# Fitting an antibody to ribosomal protein uL11

How does a protein grip a surface where acidic side chains, which favor water, lie beside oily ones, which avoid it? This site on eukaryotic large ribosomal subunit protein uL11 poses that problem across helices and loops. Any charge or backbone group that a binder covers gives up water and needs a new partner.

Target: MHQHETSRTIEVVPSASALIIKALKEPPRDRKKQKNIKHNGSVPFDEIVNIARQMRHRSLARELSGTIKEILGTAQSVGCSVDGRHPHDIIDDINSGAIECPAS

Starting antibody Fv: VH: EVQLVQSGAEVKKPGSSVKVSCKASGYTFTDPANSWVRQAPGQGLEWMGVIITIKGRTNYAQKFQGRVTITADESTSTAYMELSSLRSEDTAVYYCARRDVKKGQSPVYWGQGTLVTVSS VL: NFMLTQPHSVSESPGKTVTISCTRSSGSIDSGLVQWYQQRPGSAPTTVIYENTKRPSGVPDRFSGSIDSSSNSASLTISGLKTEDEADYYCQSSAISYPQYVFGGGTKLTVL

A model of the two together, with the target as the first chain:
């Protein structure tokens, strides 16, 4: 038994990519083997909104819709889809007004 | 205030096509999406499709895929909806709808509607 | 895709308050924004509420919109009801998986 353990609990604030990967329910990444692996899963849009709300305080966007687009950008970098669609198509739809997403 | 002015009513025979226009005026626009919605007599609103004019990308309701073509002319701020192979069930008022998406705080604006009657 | 369900009709007396519900069948009502349209007979729809709660210029403050996440629904509330409020009312939201407007079936408001 180790006699010393730190009493300090480090609060780890998850990155957007970590939250997206958790939402995909994929295994934890192997740093060396998984760095270039694209995730083929799909995240529900509801979960993108949830992640955006969790990360709102770290976003420079003025409104939640801007944070949502940031999370969609991260999903694109991770290589996953959102409701079976490419994230950049959803961003274009939001920017054009073809769909409405939460502003707050 | 945004104004959407549509072309006039049309009477068509089954099997023909109709092209309805929708001209936007009244404000500085970004090139937002233009949606088309129809309403058969006594019925609710039915979305037909959209064009995103900056990208020229279209999305059509599955029901109309292959029969509807939505286009836009940015130089005249006009969108068009063409519906082919008309049937009596296509008798409806056809509306264009769009919003000014700058800053994401615009209501949807509606055209006055265009009655298309399909009869033998 | 999802559906938006509205009552077919509601009625209420002048001066009273009416609420029209709009329930989303799948996915969260909070994942999008809800618009409400008023349509008088023979006229185009006009927006009375957008982005869940906002009123366009010229719409009286007796029109209000709300969201109830627990029932997965939106509501349009009209207080101080007037005879000119007699119309069809539609809720609308967007589908993300195939981008489109999704409309409720409409509610006929009668002012008795």
């Amino acid at each position: 038994m180790h006699q010393h353990e730190t009493s300090r609990t480090i609060e780890v604030v998850p990155s957007a990519s970590a939250l997206i990967i958790k939402a995909l329910k994929e295994p934890p990444r192997d740093r060396k083997k998984q760095k270039n692996i694209k995730h083929n899963g799909s995240v529900p849009f509801d979960e993108i909104v949830n992640i955006a709300r969790q990360m709102r305080h770290r976003s420079l966007a003025r409104e939640l819709s801007g944070t949502i687009k940031e999370i969609l950008g991260t999903a694109q970098s991770v290589g996953c889809s959102v409701d079976g669609r490419h994230p950049h198509d959803i961003i274009d739809d939001i920017n054009s007004g073809a769909i409405e997403c939460p502003a707050s | 205030e945004v104004q959407l002015v549509q072309s006039g009513a049309e009477v068509k025979k089954p099997g023909s096509s109709v092209k309805v226009s929708c001209k936007a005026s009244g404000y500085t626009f970004t090139d937002p999406a233009n949606s088309w919605v129809r309403q058969a007599p006594g019925q609710g609103l039915e979305w037909m499709g959209v064009i995103i004019t900056i990208k020229g990308r279209t999305n059509y309701a599955q029901k109309f895929q292959g029969r509807v073509t939505i286009t836009a002319d940015e130089s005249t701020s006009t969108a068009y909806m063409e519906l082919s192979s008309l049937r009596s069930e296509d008798t409806a008022v056809y509306y264009c709808a769009r919003r000014d998406v700058k800053k994401g705080q615009s209501p949807v604006y509606w055209g006055q509607g265009t009655l298309v009657t399909v009869s033998s | 895709n999802f559906m938006l369900t509205q009552p077919h009709s509601v009625s209420e007396s002048p001066g009273k308050t009416v609420t029209i519900s709009c329930t989303r069948s799948s996915g969260s009502i909070d994942s999008g924004l809800v618009q409400w349209y008023q349509q008088r007979p023979g006229s185009a729809p006009t927006t009375v509420i957008y982005e869940n709660t906002k009123r366009p210029s010229g719409v009286p403050d007796r029109f209000s919109g709300s969201i109830d996440s627990s029932s997965n629904s939106a509501s349009l509330t009209i207080s101080g009801l007037k005879t000119e409020d007699e119309a069809d009312y539609y809720c609308q939201s967007s589908a993300i998986s195939y981008p489109q407007y999704v409309f409720g079936g409409g509610t006929k408001l009668t002012v008795l």

Numbering is sequential along each chain. Antibody residues are marked heavy or light, and unmarked residues belong to the target. Each mutant is made from, and compared with, the best design so far, called the reference. Every structure and every gain, loss or tie here is computed, not measured.

## 1. Light S94->F/I96->V/Y101->R

Problem: In CDR-L3, light S94 touches I99 and hydrogen-bonds to E100, light I96 lies against F45, I90 and I99, and light Y101 grazes G97, A98 and E100. Are these substitutions likely to make the antibody stickier?

Solution: Yes, it is predicted to be stickier, and this mutant becomes the reference. Light F94 rests on I99 and E100, while light V96 keeps F45 and I90. Light R101 forms a salt bridge with E100 and hydrogen-bonds to the backbone of G97 and A98. Aromatic packing and charge pairing may both help, though their shares cannot be separated here.

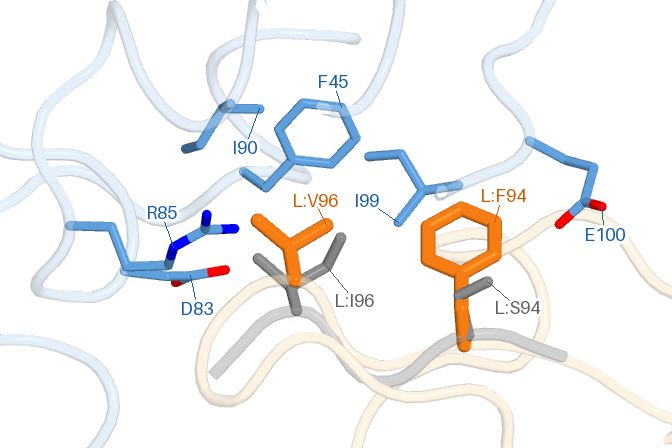
Light I96->V/S94->F near F45, I90, I99 and E100, with the old binder laid onto the new pose, old side chains gray, new ones orange and target residues blue. Here and below, any dashes link polar atoms that lie close in one sampled model; the text counts only contacts that most of the models share.

## 2. Heavy I52->T

Problem: Heavy I52 in CDR-H2 contacts D93, S96 and A98. How would threonine change the interaction?

Solution: It would weaken it, by prediction. Threonine reaches only S96, and although heavy R57 gains salt bridges with D89 and D92, these apparently do not repay the lost packing in this setting.

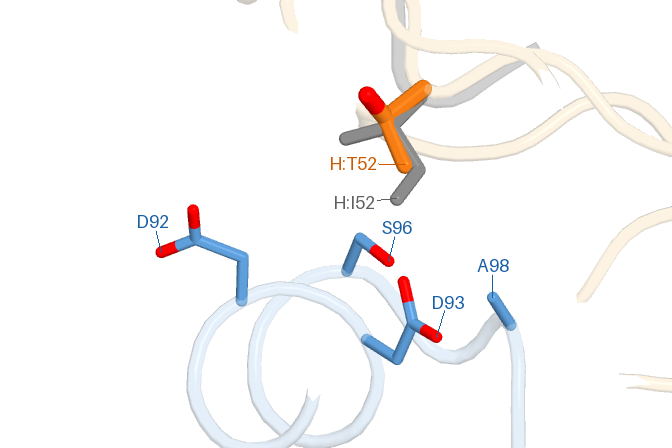
Heavy I52->T beside D92, D93, S96 and A98.

## 3. Light F94->A

Problem: The ring of light F94 covers I99 and E100. How does the alanine mutant stack up against the reference?

Solution: Behind it in predicted binding. Alanine merely brushes E100. This lone substitution suggests that the ring supplies useful nonpolar contact that a methyl group cannot.

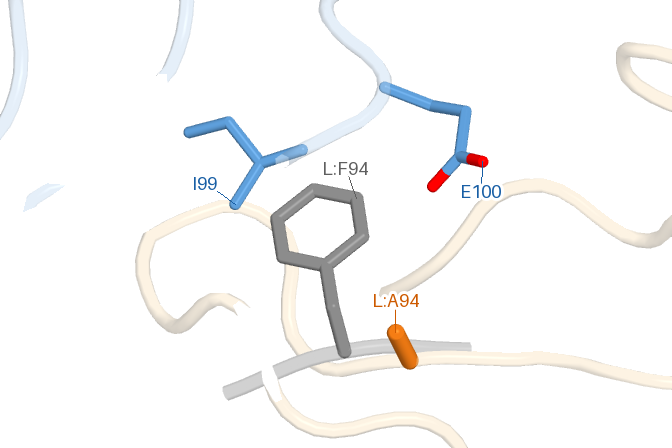
Light F94->A beside I99 and E100.

## 4. Light S97->Y

Problem: Light S97 in CDR-L3 sits against D83. True or false: tyrosine here would favor binding.

Solution: False; computed binding is about the same, and serine stays. Tyrosine also touches only D83, so its ring seems to find nothing more to grip.

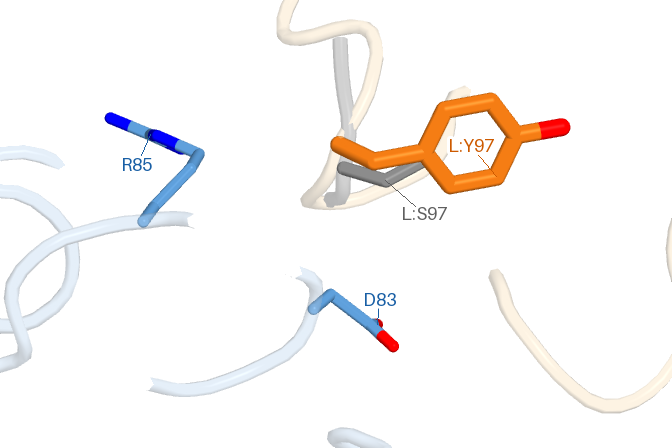
Light S97->Y beside D83 and R85.

## 5. Light S31->A

Problem: Light S31 in CDR-L1 skims F45 and D46. Is alanine likely to make the antibody stickier?

Solution: No, predicted binding is essentially unchanged, and the reference stands. Alanine makes the same faint contacts, suggesting that the hydroxyl contributes little in this pose.

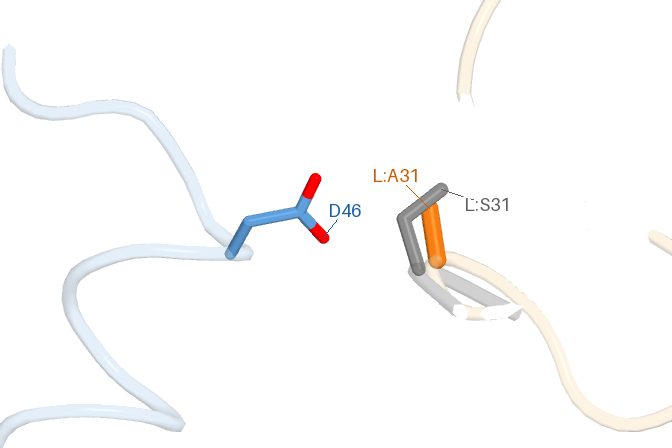
Light S31->A beside D46.

## 6. Heavy V50->I/R99->S and light V96->L

Problem: Heavy V50 has no lasting target contact. Heavy R99 lies along G97 and E100 and hydrogen-bonds to the I99 backbone. Light V96 meets F45 and I90, and its backbone bonds to R85. How would these substitutions change the interaction?

Solution: They are predicted to weaken it greatly. No reliable bound arrangement emerges, so there are no new contacts to read. Removing a positive charge near E100 or reshaping the side chain against F45 could be responsible.

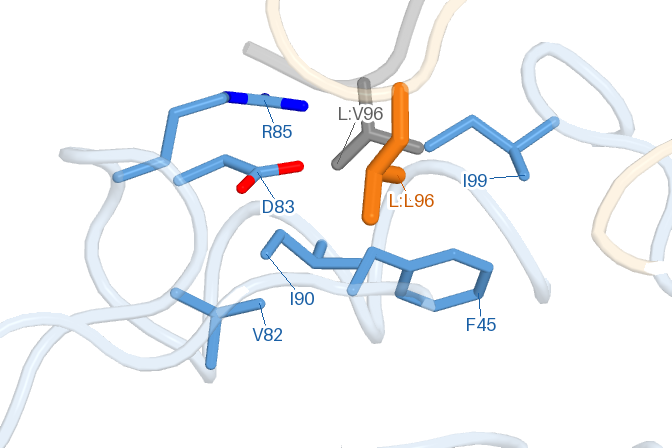
Light V96->L among F45, R85, I90 and I99.

## 7. Heavy V50->P and light E51->D/V96->E

Problem: Heavy V50 makes no steady contact, light E51 grazes A103, and light V96 occupies the F45 and I90 patch. How does this mutant compare with the reference?

Solution: Far behind in predicted binding, with its placement uncertain. A carboxylate on an oily patch is plausibly costly, and proline may distort CDR-H2, but neither effect is isolated.

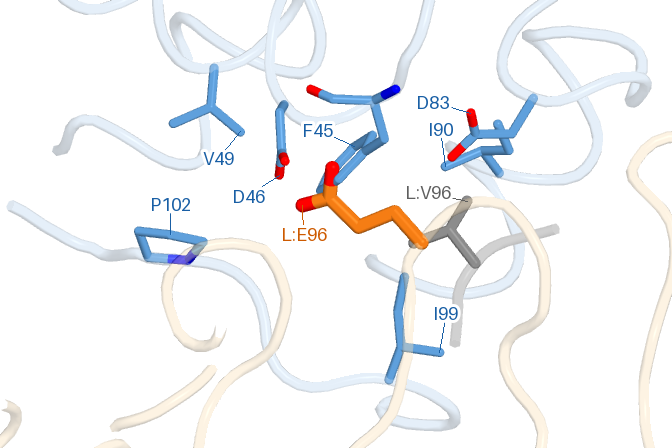
Light V96->E, laid onto the earlier design's pose, near F45, D83, I90 and I99.

## 8. Light K54->L/P99->T

Problem: Light K54 in CDR-L2 just reaches A103, and light P99 in CDR-L3 leans on R85. True or false: this pair would favor binding.

Solution: False; it is expected to strongly disfavor binding, and no dependable pose results. Proline may hold CDR-L3 in shape, and lysine's charge may suit this acidic site. The old contacts alone do not explain so large a loss.

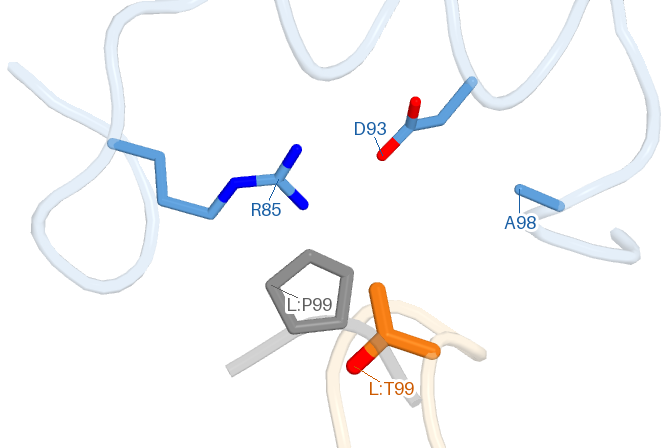
Light P99->T beside R85, D93 and A98.

## 9. Light V96->I/R101->A

Problem: Light V96 touches F45 and I90, while light R101 pairs with E100 and bonds to the G97 and A98 backbone. Is this mutant likely to be stickier?

Solution: No, it is predicted to be far less sticky and cannot be placed with confidence. Isoleucine fits in the starting design, so suspicion falls on losing the arginine, though that is not tested alone.

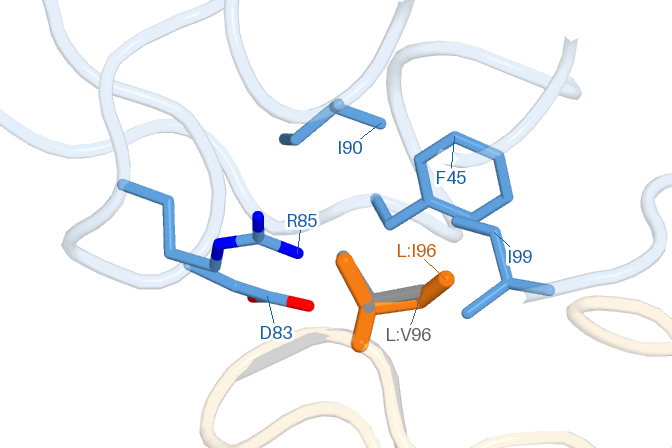
Light V96->I among F45, R85, I90 and I99.

## 10. Heavy K55->H and light Q35->Y

Problem: Heavy K55 forms a salt bridge with D92, and light Q35 rests against E100. What would these substitutions do to the interaction?

Solution: They would weaken it, as modelled. Tyrosine adds a hydrogen bond to E100, but the mostly neutral histidine leaves D92 for S96. The pose shifts, and heavy A33 loses its packing. Either the missing charge pair or the bulkier ring could underlie the loss.

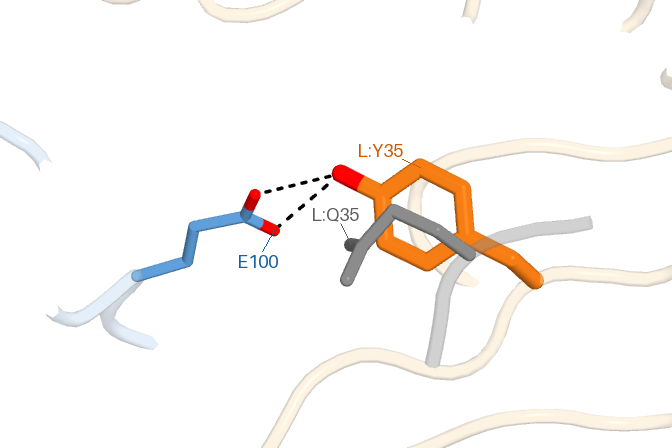
Light Q35->Y beside E100.

## 11. Heavy A33->T

Problem: Heavy A33 in CDR-H1 nestles against S96 and A98, sharing a backbone-to-backbone hydrogen bond with S96. Where does the threonine mutant stand against the reference?

Solution: Far behind it in computed binding. Threonine hardly meets S96, the pose shifts, and heavy R99 loses its bond to I99. A side chain that branches so near the backbone probably lacks room here.

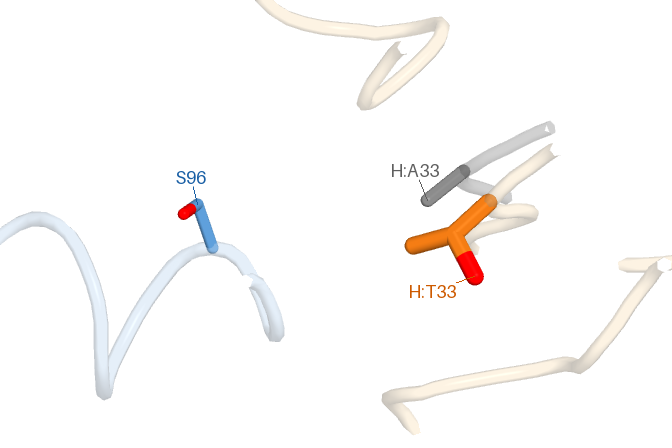
Heavy A33->T beside S96, with the old binder laid onto the new pose.

## 12. Heavy A33->N/V108->N

Problem: Heavy A33 contacts S96 and A98, and heavy V108 in CDR-H3 brushes E100. True or false: asparagine at both positions would favor binding.

Solution: False; the pair is predicted to disfavor it. Heavy N33 hydrogen-bonds to the S96 backbone but lacks alanine's packing, heavy N108 finds no steady partner, and the pose moves. This again suggests a cramped heavy position 33, although the other substitution may contribute.

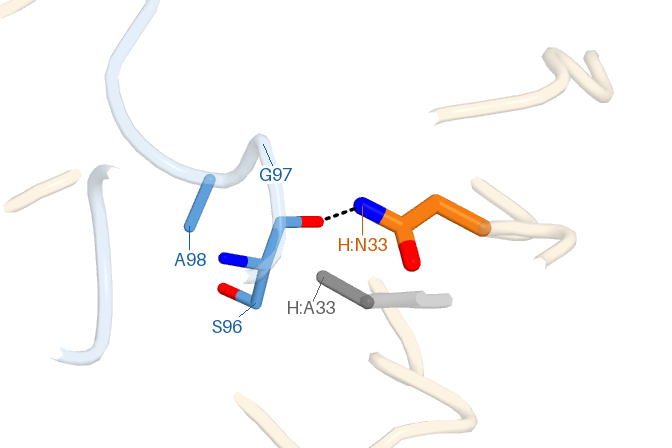
Heavy A33->N beside S96, G97 and A98.

## 13. Heavy R99->T and light S26->K

Problem: Heavy R99 in CDR-H3 contacts G97, E100 and the I99 backbone, while light S26 has no regular partner. Are these substitutions likely to make the antibody stickier?

Solution: No, it is expected to be less sticky. Threonine scarcely reaches G97 and E100, and light K26 does not engage the target. The likely cost is losing a long, positive side chain beside E100.

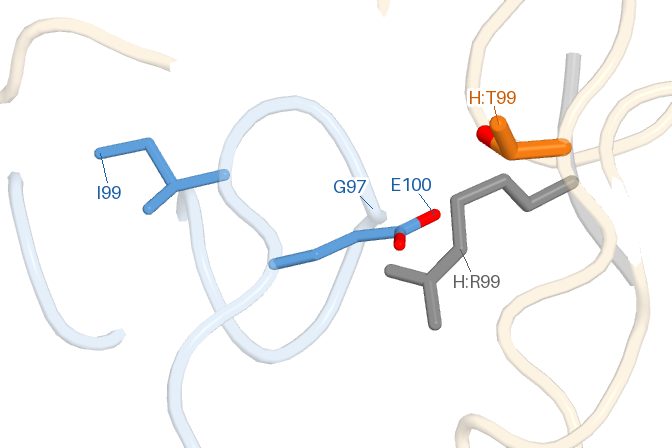
Heavy R99->T beside G97, I99 and E100.

## 14. Light L33->S

Problem: Light L33 in CDR-L1 lies across E100, C101 and P102. How would serine change the interaction?

Solution: It would strengthen it, by prediction, and this mutant becomes the reference. Light S33 touches E100 and bonds to it backbone to backbone. The pose shifts so that light R24 and light S28 engage D46 and light D30 engages R53, while some CDR-L3 contacts lapse. The smaller residue probably lets the backbones approach each other.

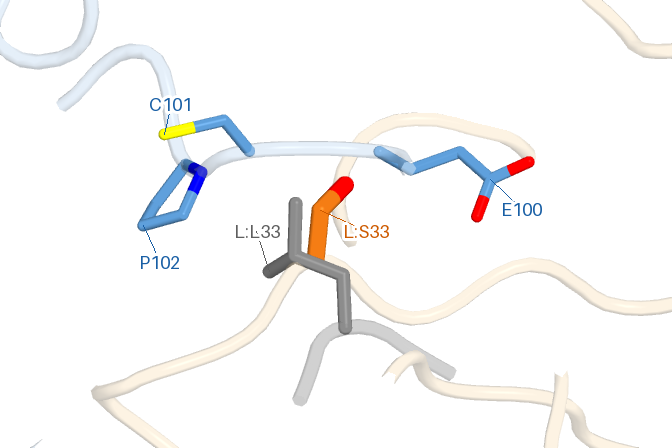
Light L33->S beside E100, C101 and P102.

## 15. Light S28->R/G32->L

Problem: In CDR-L1, the backbone of light S28 bonds to D46, and light G32 skims E100 and P102. How does this mutant stack up against the reference?

Solution: Ahead of it in predicted binding, so both substitutions carry forward. Light R28 keeps the backbone bond and also lies against D46, while light L32 reaches F45 and I99. Heavy R99 trades its G97 and I99 contacts for a salt bridge with E100, and light R24 releases D46. Covering more oily surface is a plausible gain, but either substitution could contribute.

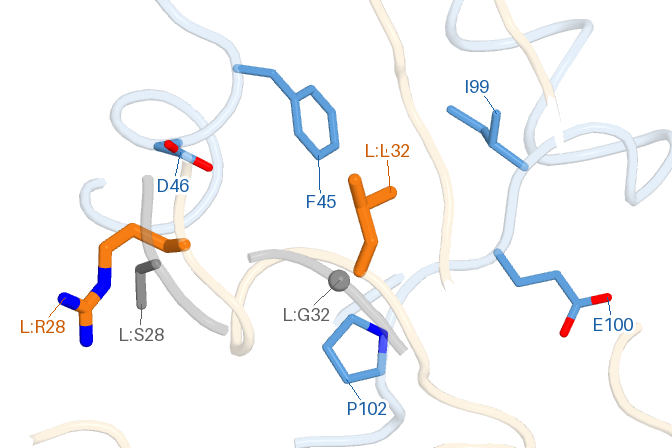
Light S28->R/G32->L near F45, D46, I99, E100 and P102.

## 16. Light S33->T

Problem: Light S33 rests on E100 and hydrogen-bonds to its backbone. True or false: threonine would favor binding.

Solution: False; modelled binding is about level, and serine stays. Threonine keeps the backbone pairing, bonds to the E100 side chain and touches P102, while heavy A33 loses its bond to S96. Gains and losses may cancel.

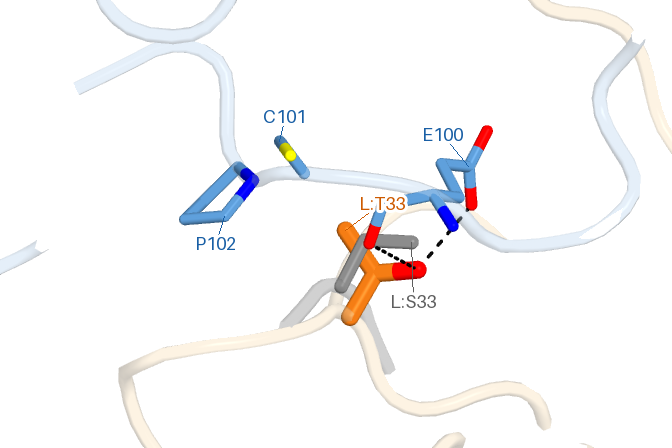
Light S33->T beside E100, C101 and P102.

## 17. Heavy P32->L

Problem: Heavy P32 in CDR-H1 only grazes S96. Is leucine likely to make the antibody stickier?

Solution: No, predicted binding hardly moves, and the reference stands. Leucine makes no lasting contact. Heavy A33 loses its S96 bond and A98 packing, so those contacts appear dispensable here.

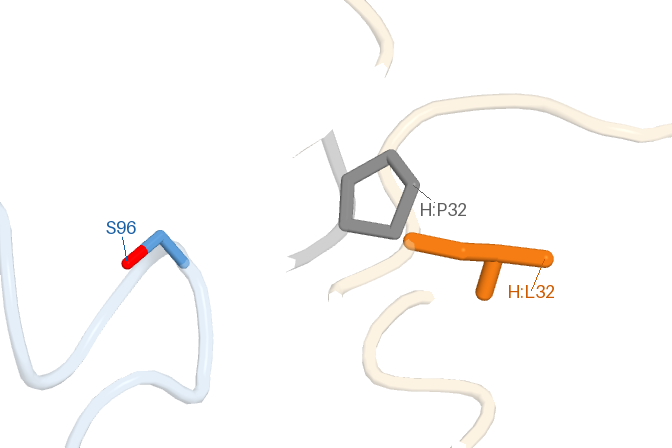
Heavy P32->L beside S96.

## 18. Heavy I52->T and light Y98->T

Problem: Heavy I52 now contacts S96 and A98, and light Y98 has no steady target partner. How would threonine at both change the interaction?

Solution: It is not expected to change it much, and the reference is kept. Heavy T52 again holds only S96, but heavy I54 now settles against N95 and S96. That packing may offset the loss seen in mutant 2, though both the reference and the accompanying substitution differ.

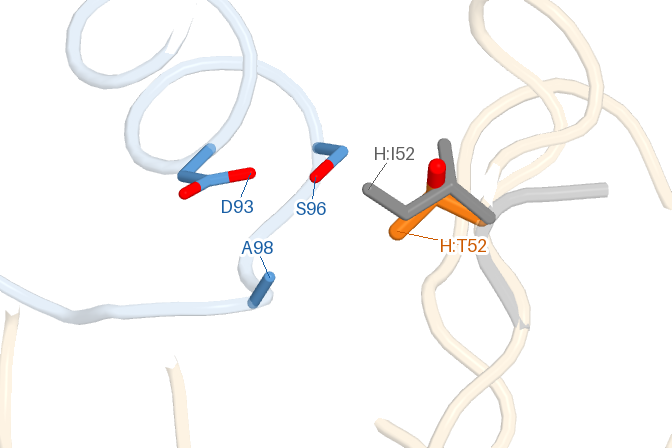
Heavy I52->T beside D93, S96 and A98.

## What the target asks of a binder

The best design is mutant 15, carrying light S28->R/G32->L/L33->S/S94->F/I96->V/Y101->R and the original heavy chain. Its predicted binding is far better than the starting design's, and its interface is modelled with confidence.

Final design: VH: EVQLVQSGAEVKKPGSSVKVSCKASGYTFTDPANSWVRQAPGQGLEWMGVIITIKGRTNYAQKFQGRVTITADESTSTAYMELSSLRSEDTAVYYCARRDVKKGQSPVYWGQGTLVTVSS VL: NFMLTQPHSVSESPGKTVTISCTRSSGRIDSLSVQWYQQRPGSAPTTVIYENTKRPSGVPDRFSGSIDSSSNSASLTISGLKTEDEADYYCQSFAVSYPQRVFGGGTKLTVL

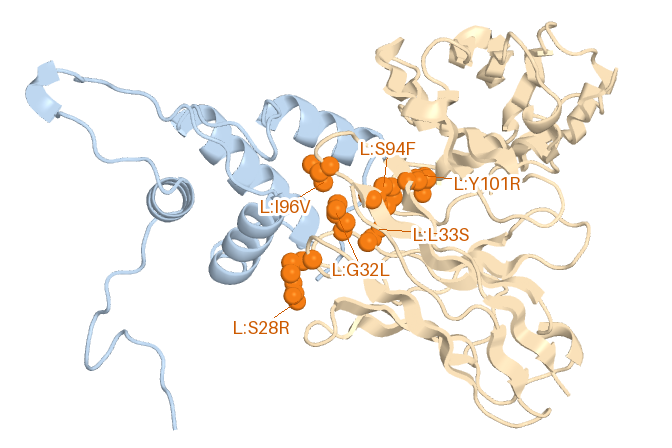
The whole final complex, with the target pale blue, the binder pale orange and side chains that differ from the start as orange spheres.

The predictions favor nonpolar cover for F45, I90, A98 and I99: an aromatic ring at light 94, with aliphatic side chains at light 32 and light 96. Of these, only the ring is tested alone. They also favor positive partners for the target's acids, with light R101 and heavy R99 at E100, heavy K55 at D92 and heavy R57 at D93.

Where the backbones meet, the predictions favor small residues: serine or threonine at light 33 beside E100, and alanine at heavy 33 beside S96. Extra bulk at light 97 or heavy 32 brings no predicted gain. They disfavor enlarging heavy A33 or trimming light F94 and, on the less certain evidence of combined substitutions, removing either arginine near E100, placing an acid at light 96, or replacing light P99.